# Nanobody design against a DUF835 domain-containing protein from Acidiplasma

Target sequence: MGFLRIIKTDRSSINSLLSRYKIGKILISDGIILDKTVLNYNVKIQRVLTPYQLENILINSHEGSFLIVISTITLESWDTMELSVVSDLIRRMVAYGNDIVINLAGPETLNCEMIQ

Starting nanobody, numbered sequentially along the chain: EVQLVESGGGLVEAGGSLRLSCVASGLTSSIDSMAWFRQVPGQEREFVSHIYWSVGFTYYADSVKGRFTISRDNAKNAMYLQMNELKPDDTAVYYCAANTGEEIEVQKPEWYNFWGQGTQVTVSS

In silico complex, binder last:
């Protein structure tokens, strides 16, 4: 059984997460730009624009550990049905033994400097 | 400080439905996540469902997916659990929980800071 963790962090905390977890793939939502220092880790990086795209990437990915960096603006743009599809996929992946960390970038707390 | 109060528990026939409510009071603006856990006497608390408050991201245990629906009403500072197709195995005390920290492992009760008193759900065969 894997885990699901949700974290509100700024961009500098992504390096902390990569040092704490053995992340195989980072998924970044629209408008997120990662610091070059993430290239110091053995990690794959993919851009995600839609919930459908997220589903397709996760279904076809075998890294076993994922960091999803997503803005609250992007999450709010996805309707209830789209969120339900993503949630159900995450549930199945965690049950299968995948570790999933979601880093939420919100206007009030974190990662405003990631994109402008 | 956050206070949580559950309601809506009771006795129901197998196949029936119940709706649980959890109302939050106090420093509710600090709540990031809320969840339902359940417990049978002599056993550990079992994760049921989670909602991330600001964007409505939901997450369910395998045992309840498709039957239970978690929702929120931000204006009332309330969270709900609609429980359909109830089974005798769903019999437990149901607890509302909240997390106010920057990080949470969703399925683990030790990551939640505040808890309600619990409400009994009994499903008869």
């Amino acid at each position: 059984m894997g885990f699901l963790r949700i974290i509100k962090t700024d961009r500098s905390s992504i390096n902390s997460l990569l040092s704490r977890y053995k992340i195989g793939k980072i998924l970044i939502s629209d408008g997120i730009i990662l610091d070059k220092t993430v290239l110091n880790y053995n990690v794959k990086i993919q851009r995600v624009l839609t919930p459908y795209q997220l589903e397709n990437i996760l279904i076809n990915s075998h890294e076993g550990s994922f960091l999803i960096v997503i803005s609250t603006i992007t999450l709010e743009s996805w309707d209830t049905m789209e969120l339900s599809v993503v949630s159900d996929l995450i549930r199945r992946m965690v049950a299968y033994g995948n570790d999933i960390v979601i880093n939420l970038a919100g206007p009030e707390t974190l990662n405003c400097e990631m994109i402008q | 400080e956050v206070q949580l109060v559950e309601s809506g528990g009771g006795l129901v026939e197998a196949g029936g439905s119940l709706r649980l409510s959890c109302v939050a009071s106090g420093l509710t603006s600090s709540i990031d996540s809320m969840a339902w856990f359940r417990q049978v006497p002599g056993q550990e608390r079992e994760f049921v469902s989670h909602i991330y408050w600001s964007v409505g991201f939901t997450y369910y245990a395998d045992s309840v997916k498709g039957r239970f629906t978690i929702s929120r009403d931000n204006a009332k500072n309330a969270m709900y659990l609609q429980m359909n197709e109830l089974k005798p195995d769903d019999t437990a005390v149901y607890y509302c929980a909240a997390n106010t920290g920057e990080e949470i492992e969703v399925q683990k009760p030790e990551w939640y800071n505040f808890w309600g008193q619990g409400t009994q759900v009994t499903v008869s065969s």

All structures and outcomes here come from computer modelling and, however plausible, have not been verified by experiment.

## Tyr59→Phe and Glu103→Asp

Q: With the starting nanobody as the reference, what do Tyr59→Phe in CDR2 and Glu103→Asp in CDR3 do?

A: The design ranks lower, so the reference stays. Phe59 keeps target Leu4 and Ile90 and adds Ile6 and Ser87, but loses Arg91. The shorter Asp103 still reaches target Ile7 and Arg20, yet gives up the salt bridge to Arg5 and the hydrogen bond to Tyr21. Either mutation could be responsible.

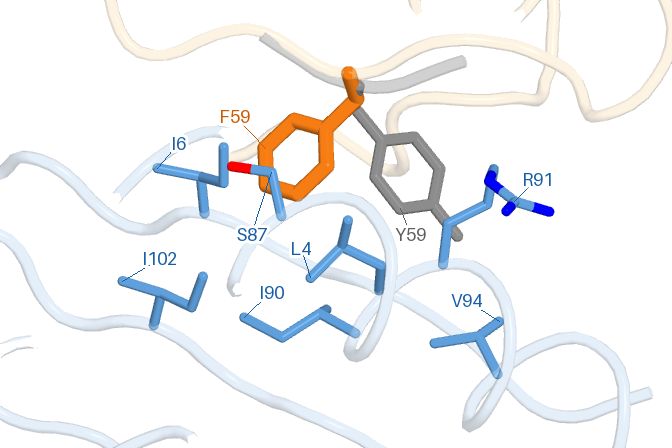
Tyr59→Phe near target Leu4, Ile90 and Arg91, with the old side chain gray, the new one orange and target residues blue. Dashes in these pictures mark polar contacts in a single prediction; a bond that most other predictions lack is treated as absent in the text.

## Glu102→Gln and Ile104→Trp

Q: How does CDR3 respond to Glu102→Gln with Ile104→Trp?

A: The pair is predicted to be tolerated, without displacing the reference. Binder positions 102 and 104 keep their hydrogen bonds to target Lys8 and Ile6, respectively. These run from backbone to backbone, which probably explains why the side chains can vary.

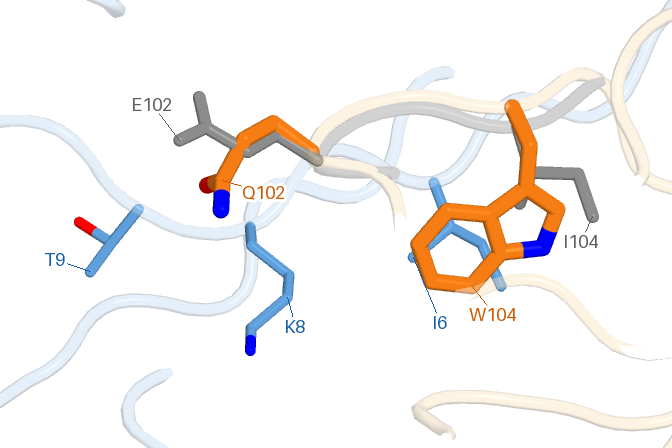
Glu102→Gln and Ile104→Trp beside target Ile6, Lys8 and Thr9.

## Ile104→Trp

Q: What does Ile104→Trp do alone?

A: It ranks level with the reference, which is retained. Trp104 preserves the backbone bond and packing with target Ile6 and also touches Lys8, while binder Tyr52 loses contact with Ile6. The large ring seems to fit without offering a net gain.

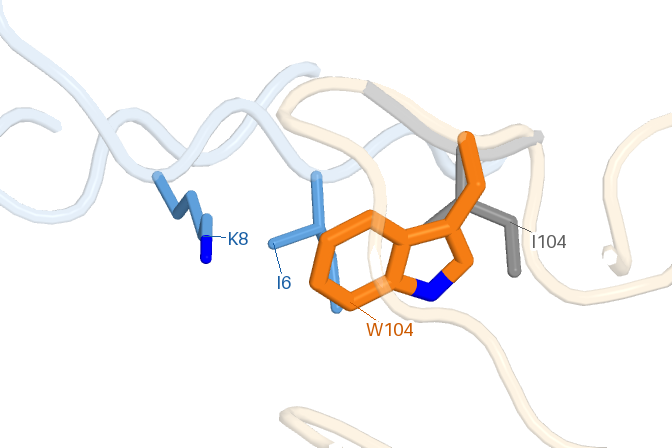
Ile104→Trp beside target Ile6 and Lys8.

## Val106→Ile

Q: What follows from adding one carbon in CDR3 through Val106→Ile?

A: The design underperforms in silico and is dropped. Ile106 still rests against target Leu4 and Ile6, but the backbone hydrogen bond to Leu4 disappears. New bonds from binder Ser33 and Asn99 to target Lys8 evidently do not compensate. Space here may be tight.

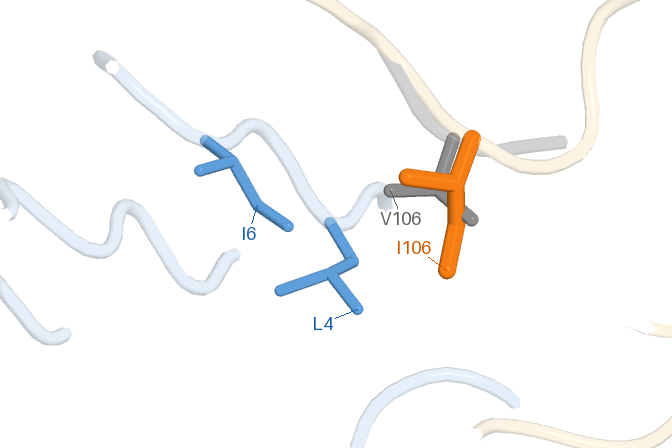
Val106→Ile beside target Leu4 and Ile6.

## Ile104→Pro

Q: How does Ile104→Pro in CDR3 compare with the reference?

A: It is far less likely to bind, by the model, which finds no reliable placement for it. Proline lacks an amide hydrogen and restricts the backbone, so it probably disrupts the pairing with target Ile6 that both isoleucine and tryptophan support. The reference stands.

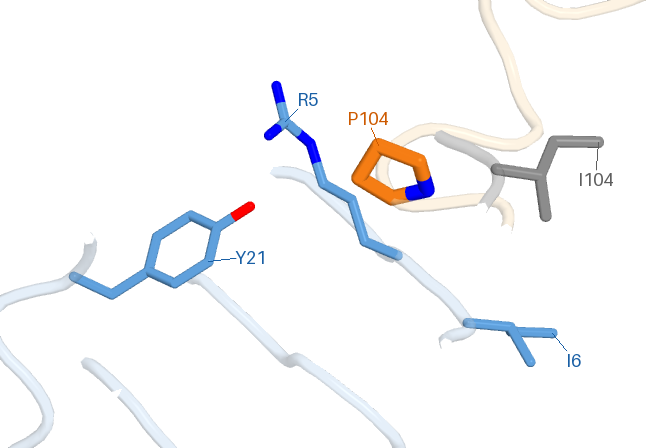
Ile104→Pro laid onto the reference pose, near target Arg5, Ile6 and Tyr21.

## Thr58→Gln and Tyr59→Val

Q: What happens when CDR2 takes both Thr58→Gln and Tyr59→Val?

A: The modelled interface deteriorates, and neither mutation is kept. Gln58 maintains the backbone hydrogen bond to target Ser87. Val59, however, reaches only target Leu4, whereas tyrosine also covers Ile90 and Arg91. That loss is the likelier cause, though this design does not isolate it.

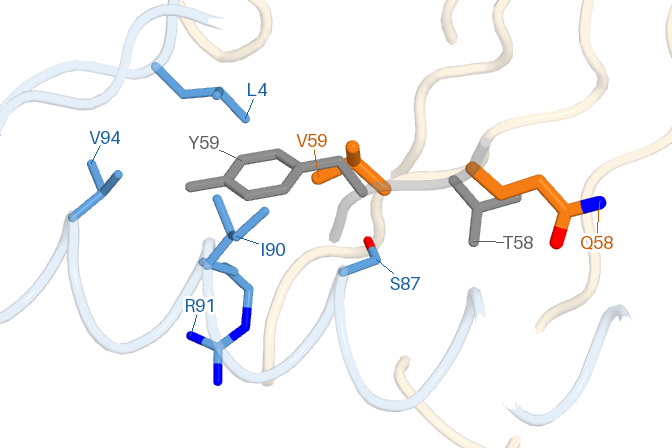
Thr58→Gln and Tyr59→Val near target Leu4, Ser87, Ile90 and Arg91.

## Tyr59→Ser

Q: What is the effect of Tyr59→Ser alone in CDR2?

A: This design ranks lower and is set aside. Serine merely grazes target Ser87 and gives up the packing against Leu4, Ile90 and Arg91. A hydroxyl is apparently not enough without the ring that spans the target's strand and helix.

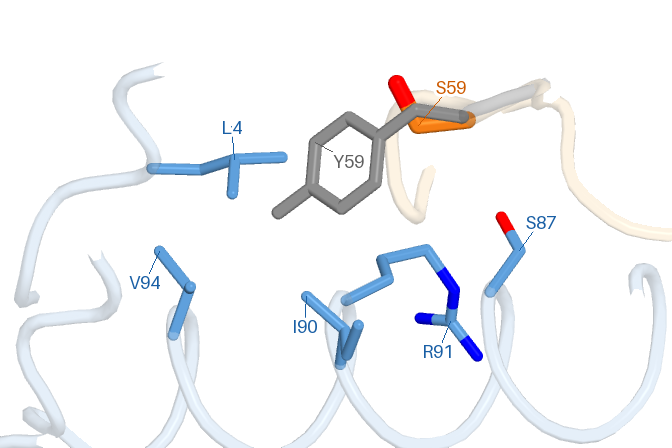
Tyr59→Ser near target Leu4, Ser87, Ile90 and Arg91.

## Phe57→Asn

Q: How does the nanobody fare with Phe57→Asn in CDR2?

A: The mutation is predicted to be severely damaging and is discarded. In the reference, Phe57 lies against Ser87 and Ile90 on a target helix; with asparagine, no dependable complex emerges. A small polar amide is probably a poor cover for this largely hydrophobic patch.

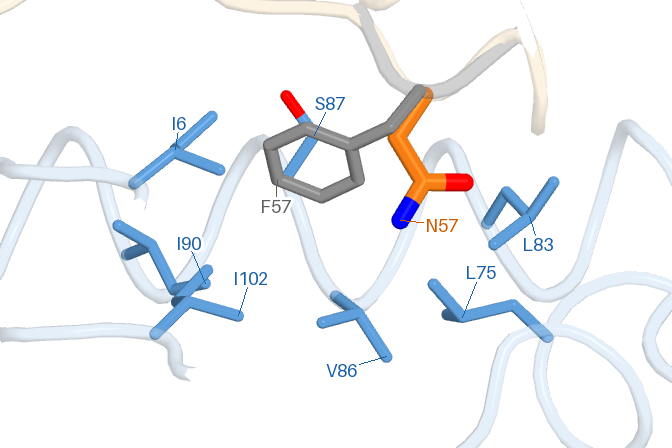
Phe57→Asn laid onto the reference pose, near target Ile6, Leu75, Ser87 and Ile90.

## Ser54→Gly and Phe57→Val

Q: What about Ser54→Gly together with Phe57→Val, both in CDR2?

A: The design ranks far lower, with no trustworthy pose, and the reference holds. Ser54 only brushes target Glu76, so losing the Phe57 ring from target Ser87 and Ile90 looks more serious. Valine may be too small despite being hydrophobic, although glycine could also loosen the loop.

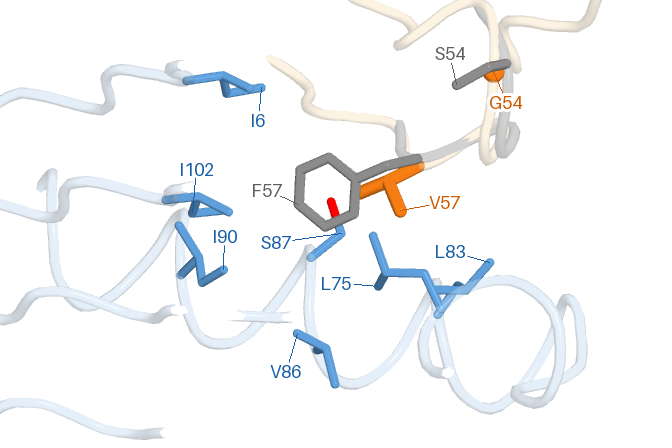
Ser54→Gly and Phe57→Val laid onto the reference pose, near target Leu75, Ser87 and Ile90.

## Val55→Leu and Glu105→Trp

Q: What results from enlarging two side chains, Val55→Leu in CDR2 and Glu105→Trp in CDR3?

A: The pair underperforms badly in silico and is rejected, with its placement left uncertain. In the reference, Val55 sits against target Thr72, Leu75 and Glu76, while Glu105 touches Phe3 and forms a salt bridge with Arg5. Crowding, the lost charge or both could be at fault.

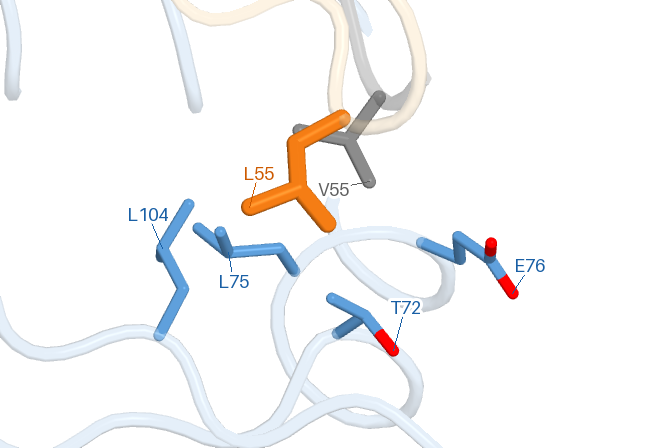
Val55→Leu laid onto the reference pose, near target Thr72, Leu75, Glu76 and Leu104.

## Trp111→Ser

Q: What does Trp111→Ser in CDR3 change?

A: The ranking hardly moves, so the reference remains. Serine loses tryptophan's packing against target Arg5, while binder Asn99 and Gly101 gain hydrogen bonds to target Lys8. The tryptophan contact appears dispensable, or these new bonds offset its loss.

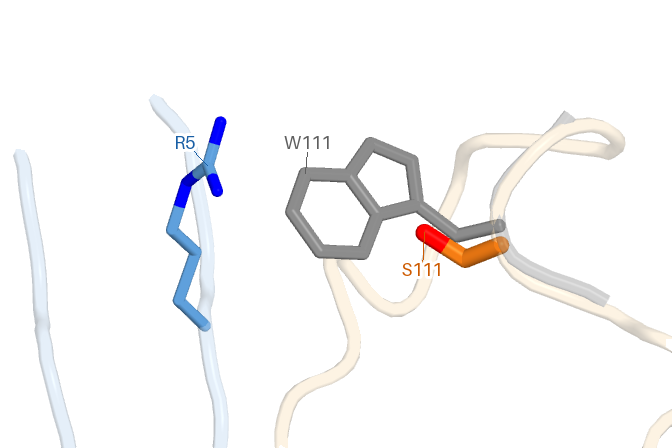
Trp111→Ser near target Arg5.

## Glu102→Asp and Pro109→Ala

Q: How do the CDR3 mutations Glu102→Asp and Pro109→Ala perform together?

A: They outperform the reference in silico, and this design becomes the new reference. Asp102 keeps the backbone bond to target Lys8, and neither proline nor alanine at binder position 109 makes a lasting target contact. The contacts therefore leave the gain unexplained, and neither mutation can be credited alone.

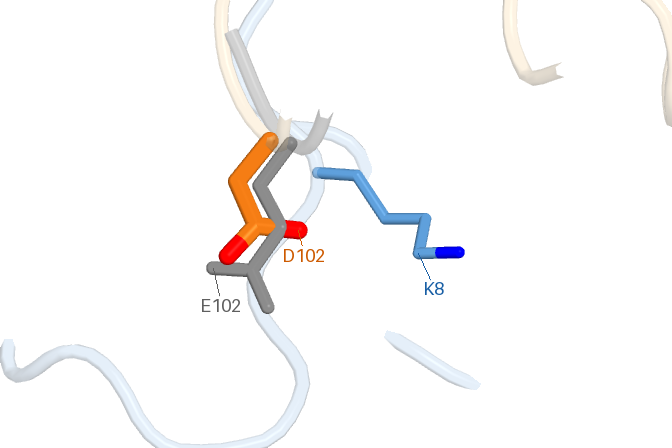
Glu102→Asp beside target Lys8.

## Asp32→Gln and Ile104→Val

Q: What comes of adding Asp32→Gln in CDR1 and Ile104→Val in CDR3?

A: The combination is predicted to be advantageous, and both mutations pass into the reference. Gln32 gives up the salt bridge to target Lys8 and now only skims it, while Val104 preserves the backbone bond to target Ile6. Valine suits strand-like conformations, but the contacts show no clear source of the improvement.

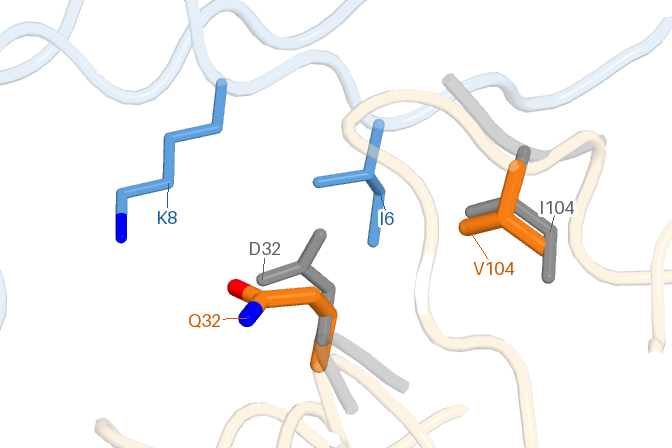
Asp32→Gln and Ile104→Val near target Ile6 and Lys8.

## Asp102→Gly and Glu103→Gln

Q: What happens when Asp102→Gly and Glu103→Gln remove neighboring charges from CDR3?

A: By the model, the design is much less likely to bind, and it is dropped. No convincing pose remains. In the reference, Glu103 forms salt bridges with target Arg5 and Arg20, touches Ile7 and hydrogen-bonds to Tyr21. Neutral glutamine cannot make those salt bridges, and glycine may also unsettle the backbone pairing with target Lys8.

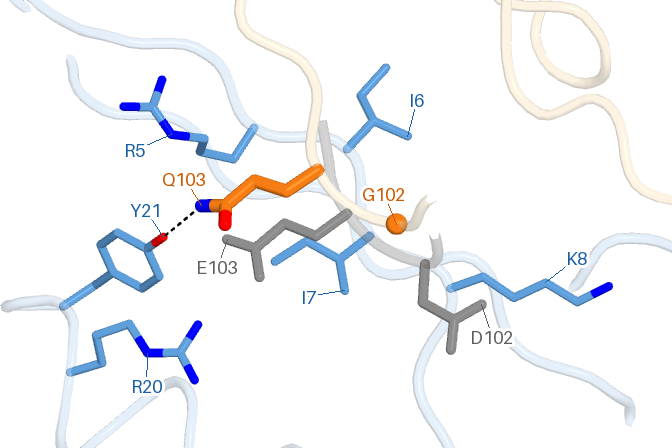
Asp102→Gly and Glu103→Gln near target Arg5, Lys8, Arg20 and Tyr21.

## Val55→Leu and Val104→Met

Q: How does Val55→Leu in CDR2 fare alongside Val104→Met in CDR3?

A: The design ranks far below the reference and is not kept. Leu55 retains target Leu75 and Glu76 and adds target Leu104, while binder Met104 keeps the backbone bond to target Ile6. These contacts do not explain the drop. Leu55 is suspect because both designs containing it fare badly, but neither isolates it.

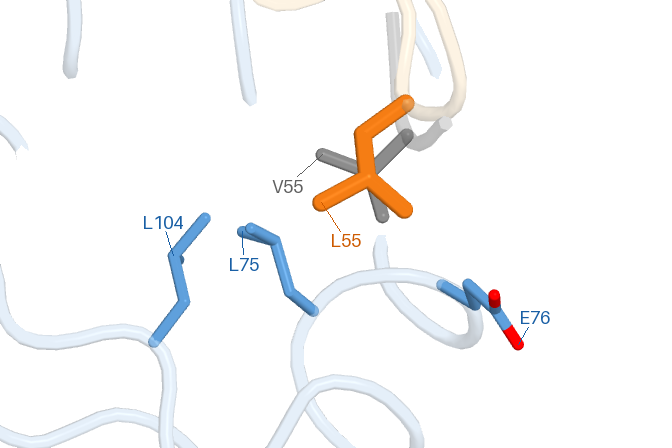
Val55→Leu beside target Leu75, Glu76 and Leu104.

## Val55→Gly and Glu105→Ile

Q: What do Val55→Gly in CDR2 and Glu105→Ile in CDR3 do together?

A: The modelled interface deteriorates sharply, leaving the reference in place. Gly55 loses contact with target Leu75 and Glu76. Ile105 still lies against target Phe3 and Arg5 but cannot form the salt bridge. Extra packing on those target residues from binder Glu103, Gln107 and Lys108 does not rescue the design, and either loss could matter.

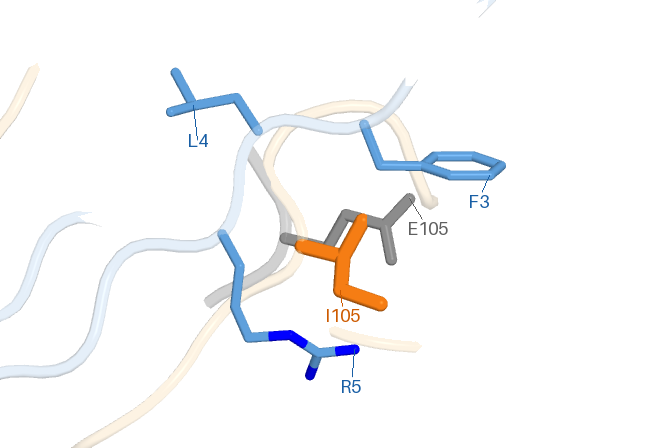
Glu105→Ile beside target Phe3, Leu4 and Arg5.

## His50→Met

Q: What is the effect of His50→Met in CDR2?

A: The design ranks higher and takes over as the reference. Like histidine, methionine makes only glancing contact with target Ile6, while the binder's framework residue Asp62 gains packing against target Arg91. A flexible, nonpolar side chain may sit better at this hydrophobic edge, so the benefit could be indirect.

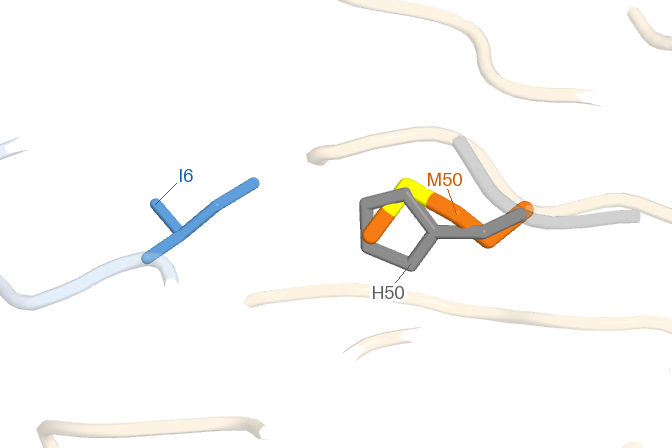
His50→Met near target Ile6.

## Val106→Ile in the updated reference

Q: How does Val106→Ile in CDR3 behave in this background?

A: It underperforms in silico, so valine stays. This time Ile106 keeps the backbone bond to target Leu4 as well as the packing on Leu4 and Ile6. A broken bond therefore cannot explain both isoleucine results. A snug fit for valine is plausible, though the contacts do not establish it.

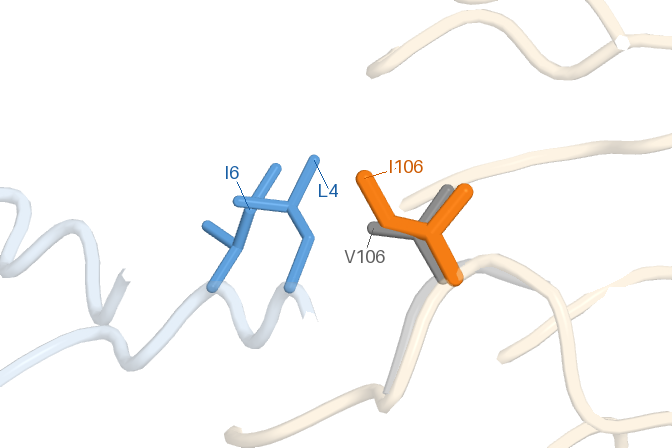
Val106→Ile beside target Leu4 and Ile6.

## The resulting nanobody

The best design carries Asp32→Gln, His50→Met, Glu102→Asp, Ile104→Val and Pro109→Ala. It ranks far above the starting nanobody, and its interface is predicted with confidence.

Final sequence: EVQLVESGGGLVEAGGSLRLSCVASGLTSSIQSMAWFRQVPGQEREFVSMIYWSVGFTYYADSVKGRFTISRDNAKNAMYLQMNELKPDDTAVYYCAANTGDEVEVQKAEWYNFWGQGTQVTVSS

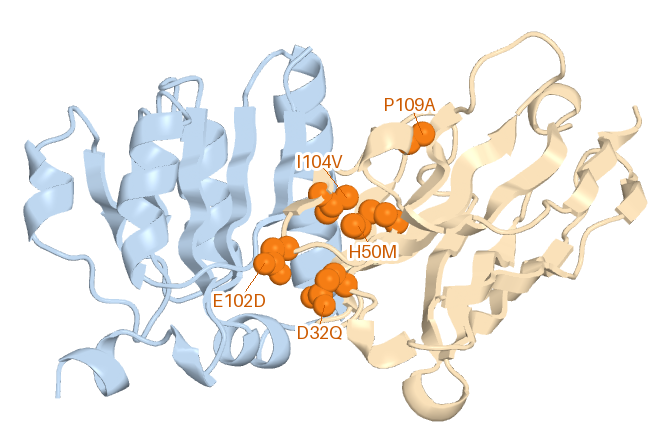
The whole final complex, with the target pale blue, the binder pale orange and side chains that differ from the start as orange spheres.

## What this target wants from a binder

The predictions favor a CDR3 that runs along the target's strand, with binder positions 102, 104 and 106 bonding backbone to backbone with target Lys8, Ile6 and Leu4. Position 104 accepts isoleucine, tryptophan or valine, while 106 prefers valine to isoleucine. Between them, Glu103 and Glu105 supply negative charge, both for target Arg5 and the former also for Arg20. Every design replacing either glutamate ranks lower, though always with a second mutation present.

In CDR2, the predictions favor aromatic rings at 57 and 59, with Phe57 against target Ile6 and Ser87, and Tyr59 across Leu4, Ile90 and Arg91. Methionine is preferred to histidine at 50, and valine, which meets target Thr72 and Leu75, is the safest choice at 55. Binder Tyr52, Thr58, Asp62 and Lys65 complete the modelled interface, while Trp111 and the Asp32 salt bridge appear optional.

The predictions argue against proline at binder position 104, small side chains at 57 or 59, and isoleucine at 106. Less certainly, they discourage resizing Val55 and shortening or neutralizing the glutamates that face the target's arginines.